# Reading a nanobody interface on NAD synthetase

The surface in question lies on the NH(3)-dependent NAD(+) synthetase (nadE) of Coprothermobacter proteolyticus. It combines a helical stretch bearing lysine, arginine and glutamate with a strand whose backbone is available for hydrogen bonding. A 124-residue nanobody covers both. All structures and binding outcomes here are computed predictions, with no experimental measurement behind them.

Target sequence: MNTAMEETQRIEQFLRKALVSERKHGYLIGVSGGLDSAVVLKLLVQAVGKENVLGLILPDRDTEKKSTTLARSLLEQEKVPYKVISMTPLLRHLGVYKDMPLFLLPTRGLKESIVRRFYNDYTKKLNKPVFFAQWEEPPTQLPYFYEGIAYYRIKHRVRMATLYYYAEKNDYLLVGCTNLSERLIGFYVKYGDDVCDVAPIAHLYKTEVRQLSEYLSVPEDIRNRPPSPDLIPGITDEYSLGINYETLDQILAGLEEGKTAEDLKQLFPADIVELVINQVKFTQKLEGKPYMLKRA

Starting nanobody: DVQLVESGGGLVQPGGSLRLSCAASGFNFDEYAVGWFRQAPGKEREFIGAINFTGEATYYAVSEKGRFTISRDNSKNTLYLQMNSLRPEDTAVYYCAAQEGWYDLEDSSEFRYWGQGTLVTVSS

Predicted complex (target, then binder):
């Protein structure tokens, strides 16, 4: 990565150029209360001005209140117009909340405990973290495994649909907040949070996004939060991955530099290195395209 | 039940002052931007101004000439409109309204909750 100042200037120019090229009036951004969307929001405001940015906060029943509070406070601080639109009625109508009967548990703490017990049991039975196991057919039927996958993925897809509706209503481009670490290991939802018109941090590792966040003066209470999609109680990025971002990004950066698996195993546990390398290879096949016959 | 209830309307002479209140209940008032609209007989509803969820930022209609001041007290779940130097053309039903966000404040369709209104009559 260039210096934070140089990289910021490069991204800002990219954002201004995209508006001109697409003949759009501004950017629509989903603001989650997490680090990546906060960094992108700061970059947007500096690039095109607060009056040309519209924020959406899209909570559902399972969204932590702190996420919504941080998102609201950041948008108010940046003086960006924003709307808060609950996804709960649509998700309830689709029956999503019945697939995971968390409503029977009286507190968020108890929901988190039960969800974590299922994740730990899955990890033990699948002999790998749940994120990596989702791409394989499990040898044994696990309770709520596919329901859990559908549960969190539909939330991303409902968010995507809502974001594009408001982007088109305003003649705005939709900006995405996916970073390079997430792209390389497929830590996104196909046809969900991977869909956007402009992706200004898709070339930066998560740890590099953290460096930008300090330069851009993102509030410390956002910068210090564990990364989380905030879609299932108790599940952070690193809990689902079983790897912290510092380790993940060092392995990914090593691969970019041309280091071999053997080189990396001198620095990191062999099983982690193999999981990451295999996932990167698998993800290269994911392009978000349907299978299509070639024209005869 | 969500309620917004305006009070403080009435008859006042030209040049007088009036303070309207809007009491909120049934929702988290301190998470909403709130504002004032008015509707004179035979006219369309007109935006007066709004105040953000903390009370730190206000936005007034371009046509507003500084005679009206919006404030809020989150501890009392109450929005206020101080109206000074009142004129006969200020005669209208005054409504308070709430929006979750801070967006397109002059568009009445963007406000989720509405009060029933309080009549202000400015006449000699």
């Amino acid at each position: 990565m260039n210096t934070a100042m140089e990289e910021t200037q490069r991204i800002e120019q990219f954002l201004r150029k995209a508006l001109v090229s697409e003949r759009k009036h501004g950017y629509l951004i989903g603001v989650s209360g997490g680090l990546d969307s906060a960094v992108v929001l700061k970059l947007l405001v500096q690039a095109v001005g607060k009056e040309n940015v519209l924020g959406l906060i899209l909570p559902d029943r399972d969204t932590e209140k702190k996420s919504t509070t941080l998102a609201r406070s950041l948008l108010e601080q940046e003086k960006v117009p924003y709307k808060v639109i609950s996804m709960t009625p649509l998700l309830r109508h689709l029956g999503v909340y019945k697939d995971m009967p968390l409503f029977l548990l009286p507190t968020r703490g108890l929901k988190e405990s039960i969800v974590r017990r299922f994740y730990n049991d899955y990890t033990k039975k699948l002999n790998k973290p749940v994120f990596f196991a989702q791409w394989e057919e499990p040898p044994t039927q696990l309770p709520y495994f596919y329901e859990g996958i559908a549960y969190y993925r539909i939330k991303h897809r409902v968010r995507m649909a809502t974001l594009y509706y408001y982007a088109e209503k305003n003649d705005y481009l939709l900006v995405g907040c996916t970073n390079l670490s997430e792209r390389l290991i497929g830590f996104y939802v196909k046809y969900g949070d991977d869909v956007c018109d402009v992706a200004p941090i898709a070339h930066l590792y998560k740890t590099e996004v953290r460096q930008l966040s300090e330069y851009l003066s993102v509030p410390e209470d956002i910068r210090n939060r564990p990364p989380s999609p905030d879609l299932i109680p108790g599940i952070t990025d690193e809990y689902s991955l079983g790897i912290n971002y510092e380790t993940l990004d060092q392995i990914l950066a090593g691969l970019e530099e041309g280091k071999t698996a053997e080189d990396l195993k001198q620095l990191f546990p062999a099983d982690i290195v193999e999981l990451v390398i295999n996932q990167v290879k698998f993800t290269q096949k994911l392009e978000g395209k349907p299978y299509m016959l070639k024209r005869a | 039940d969500v309620q917004l209830v305006e009070s403080g309307g009435g008859l006042v002479q030209p040049g007088g002052s009036l303070r309207l209140s809007c009491a909120a209940s049934g929702f988290n008032f301190d998470e909403y931007a709130v504002g004032w609209f008015r509707q004179a007989p035979g006219k369309e509803r007109e935006f007066i101004g709004a105040i953000n969820f903390t009370g730190e930022a206000t936005y007034y209609a371009v046509s507003e000439k500084g005679r009206f001041t919006i404030s809020r007290d989150n501890s009392k779940n109450t929005l206020y409109l101080q109206m000074n130097s009142l004129r006969p053309e200020d005669t209208a039903v005054y409504y308070c309204a709430a929006q979750e966000g801070w967006y397109d404040l002059e568009d009445s369709s963007e406000f989720r909750y509405w009060g029933q209104g309080t009549l202000v009559t400015v006449s000699s």

Residues are numbered sequentially along each chain, without an antibody scheme. At the start, the binder's Glu31 in CDR1 forms a salt bridge with target Lys65 and rests against Arg72. In CDR2, Asn52 hydrogen-bonds to target Glu76, while Phe53 lies across Arg72 and Glu76.

In CDR3, Glu100 and Glu110 pair with target Arg72 and Lys83, respectively. The backbones of Glu100 and Trp102 bond to those of target Val84 and Tyr82, and Tyr103 contacts target Leu54, Lys83 and Asn170. Each round changes the baseline, meaning the best binder so far, and is judged against it.

## Round 1

What happens on changing threonine 54 to asparagine in CDR2?

Result: Predicted binding is much weaker. Thr54 has no stable contact with the target, yet the asparagine variant cannot be placed reliably on it. The contacts do not explain the loss.

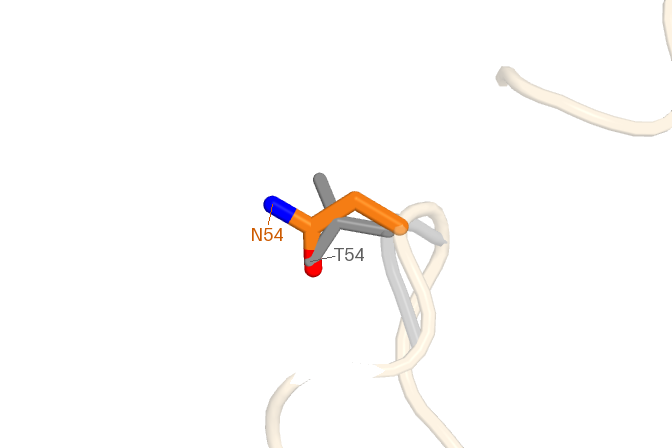
Threonine 54 to asparagine, with the old binder overlaid on the new pose; close-ups show old side chains in gray, new ones in orange and target residues, when near enough, in blue. Each close-up shows one of several predicted models, with close polar atoms joined by dashes; a bond that most other predictions lack is treated as absent in the text.

## Round 2

What about removing that side chain, changing threonine 54 to glycine?

Result: Predicted affinity decreases, so threonine stays. Neither residue keeps a hold on the target. Glycine allows more backbone freedom, which may loosen the loop that presents the binder's Asn52 and Phe53.

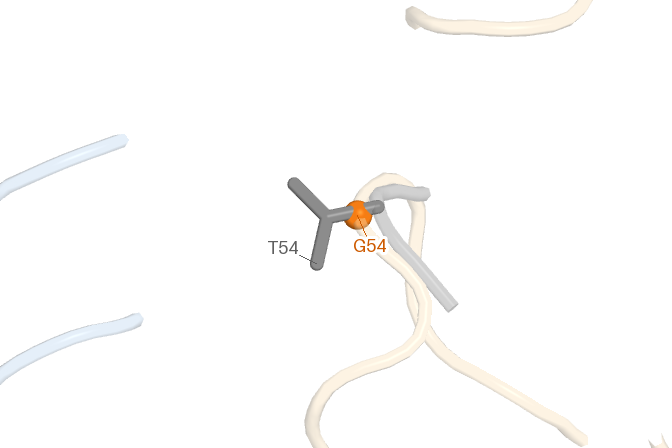
Threonine 54 to glycine, with no target residue near enough to draw.

## Round 3

How does the design respond to changing threonine 54 to serine?

Result: The change is computed to be favorable, and Ser54 enters the baseline. It makes no lasting target contact either, so any explanation is indirect. Serine keeps threonine's hydroxyl while shedding its methyl group, and the variants together suggest that this loop position suits a small hydroxyl side chain.

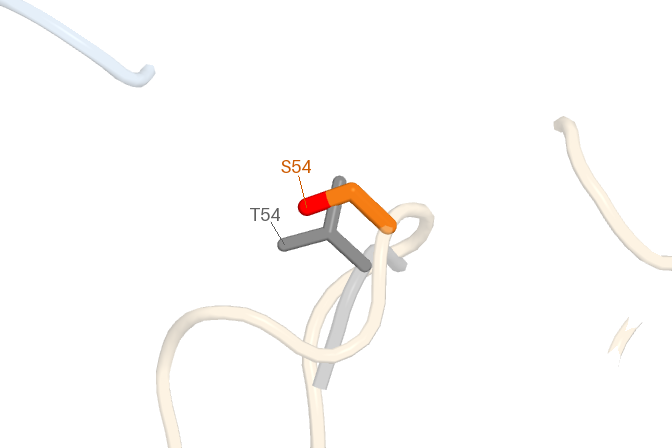
Threonine 54 to serine, with no target residue in drawing range.

## Round 4

Next door in CDR2, what follows from changing phenylalanine 53 to aspartate?

Result: This is predicted to be severely damaging. The ring lies against target Arg72 and Glu76, whereas the aspartate variant has no dependable binding arrangement. Aspartate could in principle attract the arginine, but it probably gives up too much packing surface and may repel the glutamate.

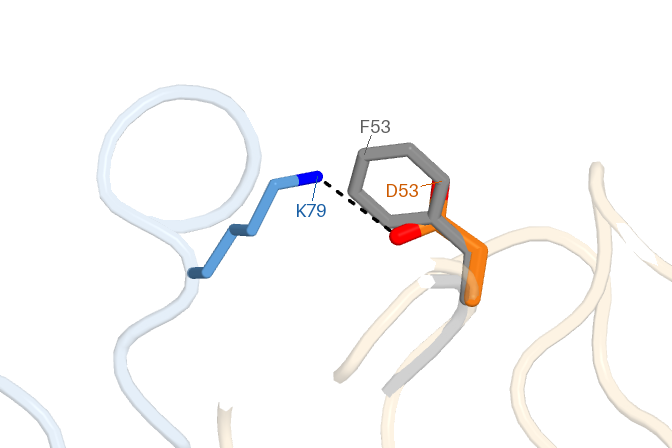
Phenylalanine 53 to aspartate, with the old binder overlaid on the new pose and target Lys79 drawn.

## Round 5

In CDR3, what is the effect of changing glycine 101 to tyrosine?

Result: Predicted affinity decreases sharply. Gly101 only grazes target Tyr82, Lys83 and Val84, and with tyrosine the binder's placement becomes uncertain. Both neighbors of Gly101 bond to the target's backbone, so a bulky group between them may disrupt that close pairing.

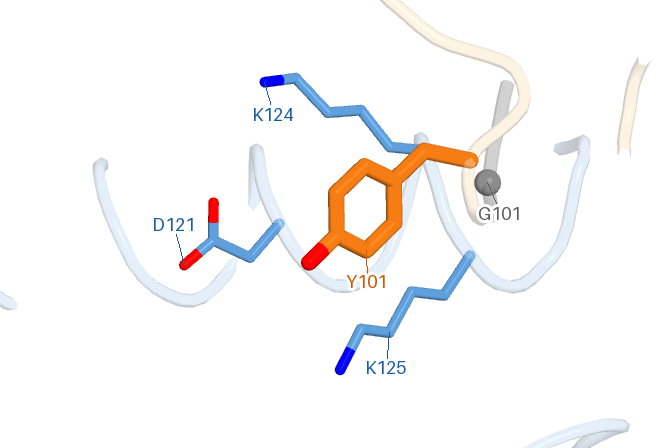
Glycine 101 to tyrosine, with the old binder superimposed on the new pose and target Asp121, Lys124 and Lys125 shown.

## Round 6

What does changing phenylalanine 53 to tyrosine do in CDR2?

Result: Predicted binding is slightly stronger, and Tyr53 is carried forward. The new ring covers target Arg72 and Glu76 as the old one does. Its hydroxyl may suit these polar surroundings, although no new bond accounts for the gain.

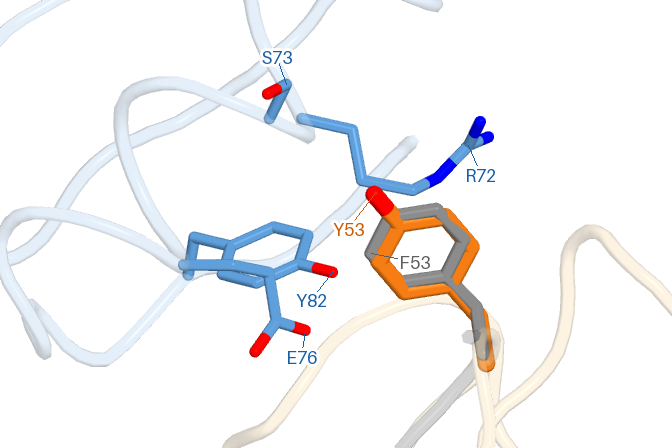
Phenylalanine 53 to tyrosine, beside target Arg72, Ser73, Glu76 and Tyr82.

## Round 7

How does changing glutamate 100 to glutamine in CDR3 play out?

Result: It is computed to be highly unfavorable. Glu100 forms a salt bridge with target Arg72 and meets Val84 through packing and a backbone hydrogen bond. The glutamine variant yields no trustworthy complex. Since glutamine is similar in size but neutral, the missing charge is the likely cause.

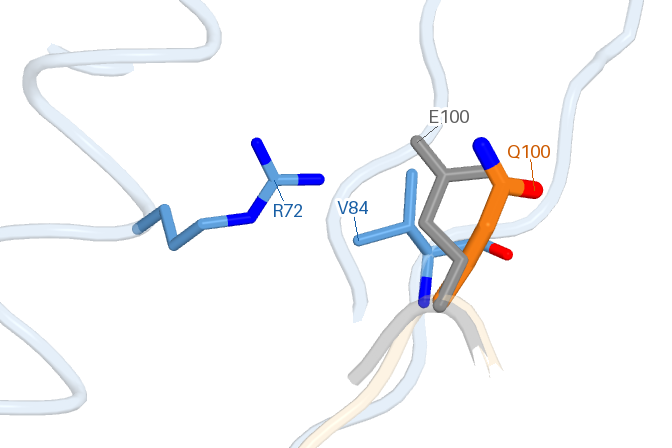
Glutamate 100 to glutamine, with target Arg72 and Val84.

## Round 8

What comes of changing glycine 101 to methionine in CDR3?

Result: Predicted binding is far weaker. Glycine brushes target Tyr82 and Lys83 in the baseline, while methionine leaves the binding mode unresolved. A flexible chain thus fails as the tyrosine ring does, suggesting a need for minimal bulk or for a backbone shape that glycine adopts easily.

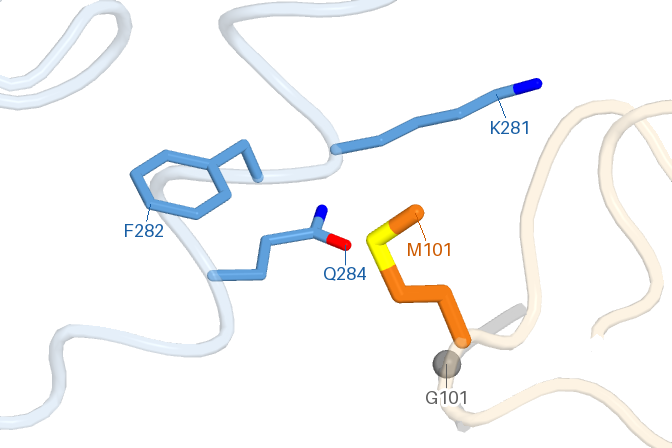
Glycine 101 to methionine, with the old binder overlaid on the new pose and target Lys281, Phe282 and Gln284 drawn.

## Round 9

What if alanine 57 to threonine in CDR2 accompanies glycine 101 to phenylalanine in CDR3?

Result: The pair is predicted to be very damaging. Beforehand, Ala57 has no persistent target contact and Gly101 skims target Tyr82 and Lys83. Afterward, no reliable interface emerges. Bulk at position 101 would fit the earlier rounds, but the two changes cannot be separated here.

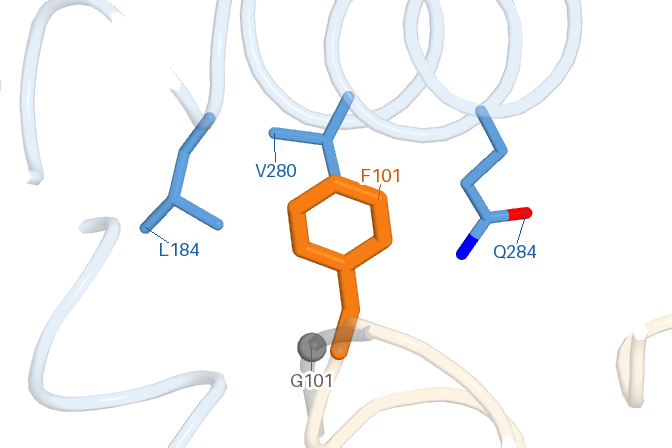
Glycine 101 to phenylalanine, with the old binder superimposed on the new pose and target Leu184, Val280 and Gln284 shown.

## Round 10

How does glutamate 31 to histidine in CDR1 fare alongside tyrosine 53 to aspartate in CDR2?

Result: Predicted affinity decreases greatly. In the baseline, Glu31 pairs with target Lys65 and touches Arg72, while Tyr53 covers target Arg72 and Glu76. The variant cannot be positioned with confidence. Losing a charge pair and losing a ring could each contribute.

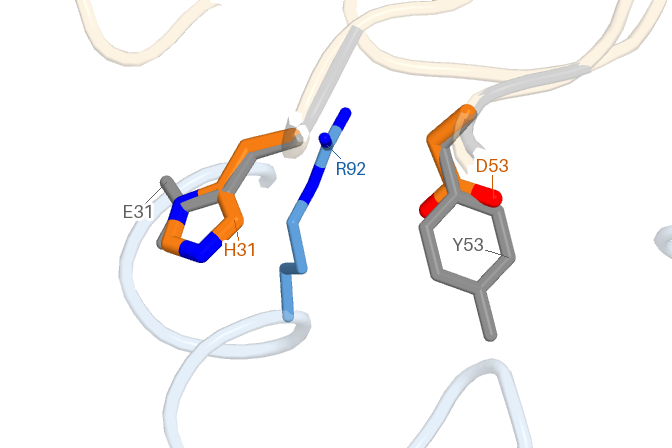
Glutamate 31 to histidine and tyrosine 53 to aspartate, with the old binder overlaid on the new pose and target Arg92 drawn.

## Round 11

Farther along CDR3, what about changing glutamate 110 to methionine?

Result: The change is computed to be strongly unfavorable. Glu110 makes a salt bridge with target Lys83, and the methionine variant finds no convincing fit. Methionine offers comparable reach without charge, which suggests that the charge is what matters.

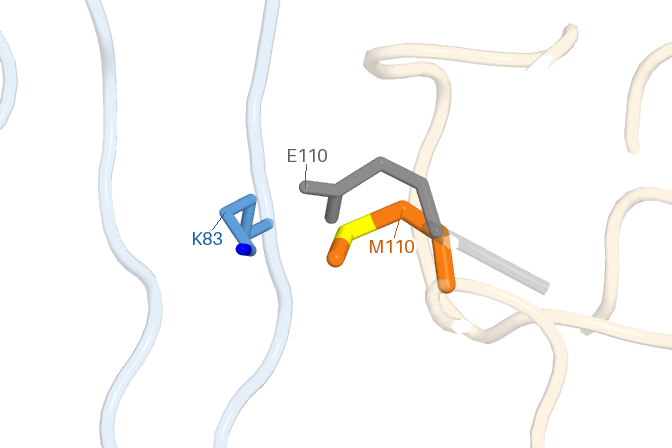
Glutamate 110 to methionine, with target Lys83.

## Round 12

What happens when CDR2 takes asparagine 52 to serine, glutamate 56 to asparagine and alanine 57 to serine together?

Result: The combination is predicted to be advantageous, and all three changes join the baseline. Ser52 keeps the hydrogen bond that Asn52 makes to target Glu76. Positions 56 and 57, previously without stable contacts, now lightly touch that glutamate, and the binder's unchanged Tyr53 and Ser54 gain hydrogen bonds to it.

A smaller residue at 52 may let the loop settle around the carboxylate, and removing the charge at 56 may ease repulsion. No single change can take the credit.

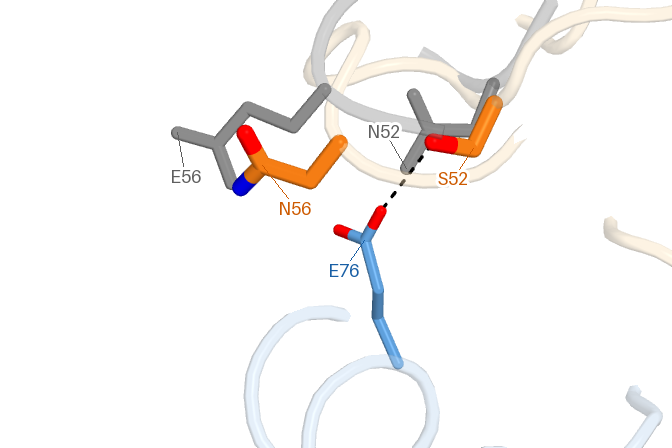
Asparagine 52 to serine and glutamate 56 to asparagine, with target Glu76.

## Round 13

What is the effect of glutamate 31 to aspartate in CDR1 combined with tyrosine 53 to arginine in CDR2?

Result: Predicted binding is much weaker. Asp31 still rests on target Arg72, but its salt bridge is now with that arginine instead of Lys65. Arg53 retains the packing against target Arg72 and Glu76 while bringing a like charge near Arg72. The hydrogen bonds from binder positions 52, 53 and 54 to Glu76 disappear. Shorter reach, repulsion and a disturbed CDR2 may all play a part.

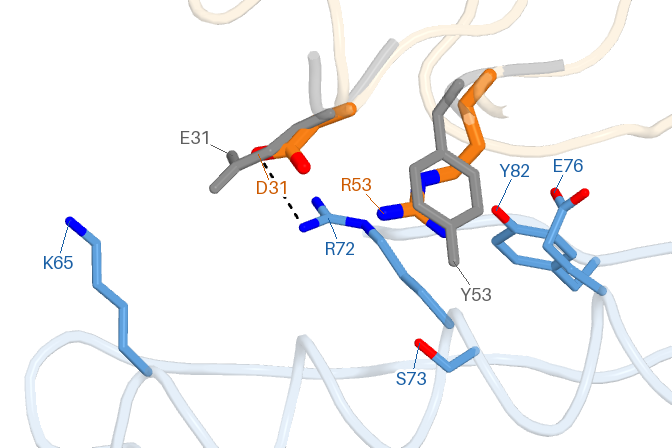
Glutamate 31 to aspartate and tyrosine 53 to arginine, among target Lys65, Arg72, Ser73, Glu76 and Tyr82.

## Round 14

What does changing glutamate 31 to methionine do on its own?

Result: Predicted affinity decreases steeply, and the baseline stands. Met31 preserves the contact with target Arg72 but cannot form the salt bridge to Lys65. Binder Tyr53 also loses its hydrogen bond to target Glu76. Packing alone appears insufficient, and a need for an acid that reaches Lys65 fits the histidine and aspartate variants too.

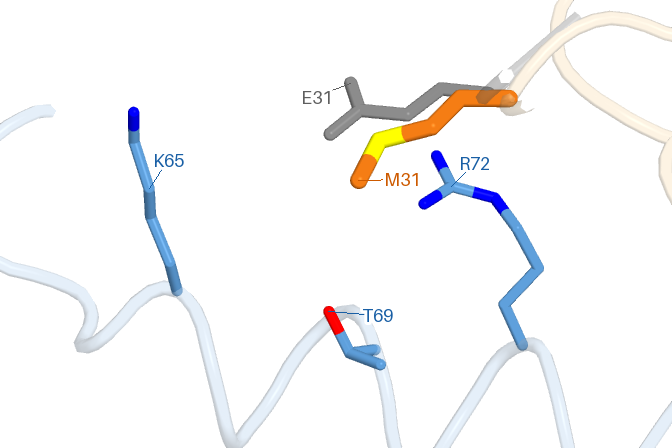
Glutamate 31 to methionine, with target Lys65, Thr69 and Arg72.

## What does this target want from a binder?

The best design is the one from round 12: DVQLVESGGGLVQPGGSLRLSCAASGFNFDEYAVGWFRQAPGKEREFIGAISYSGNSTYYAVSEKGRFTISRDNSKNTLYLQMNSLRPEDTAVYYCAAQEGWYDLEDSSEFRYWGQGTLVTVSS

It differs from the start by Ser52, Tyr53, Ser54, Asn56 and Ser57, all in CDR2. Its predicted binding is far stronger than the starting design's, and its interface is modelled with moderate confidence.

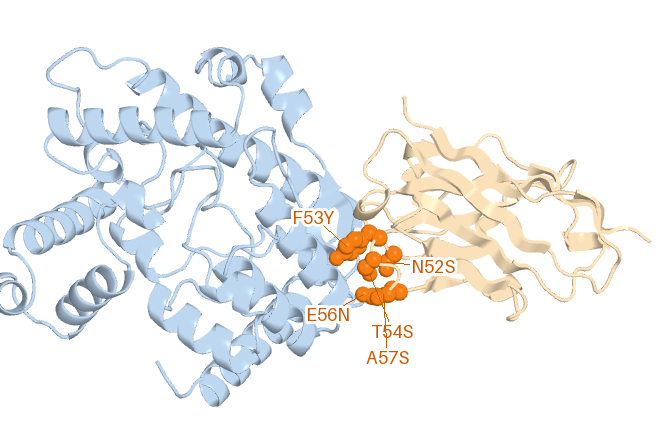
The final complex, with the target in pale blue, the binder in pale orange and side chains that differ from the start as orange spheres.

The predictions favor glutamates at binder positions 31, 100 and 110, facing target Lys65, Arg72 and Lys83. Along the target strand, they favor glycine at binder position 101, between the backbone bonds to Val84 and Tyr82. Binder Trp102 and Tyr103 supply packing there, though no round tests alternatives.

Around target Glu76, the predictions favor a neutral, hydroxyl-rich stretch of CDR2: an aromatic ring at 53, with tyrosine slightly ahead, serine at 54, and Ser52, Asn56 and Ser57 as a group. They argue against neutralizing the three interface glutamates, trading the ring at 53 for a charged side chain, placing asparagine or glycine at 54, or treating the light contact at 101 as room for a large residue.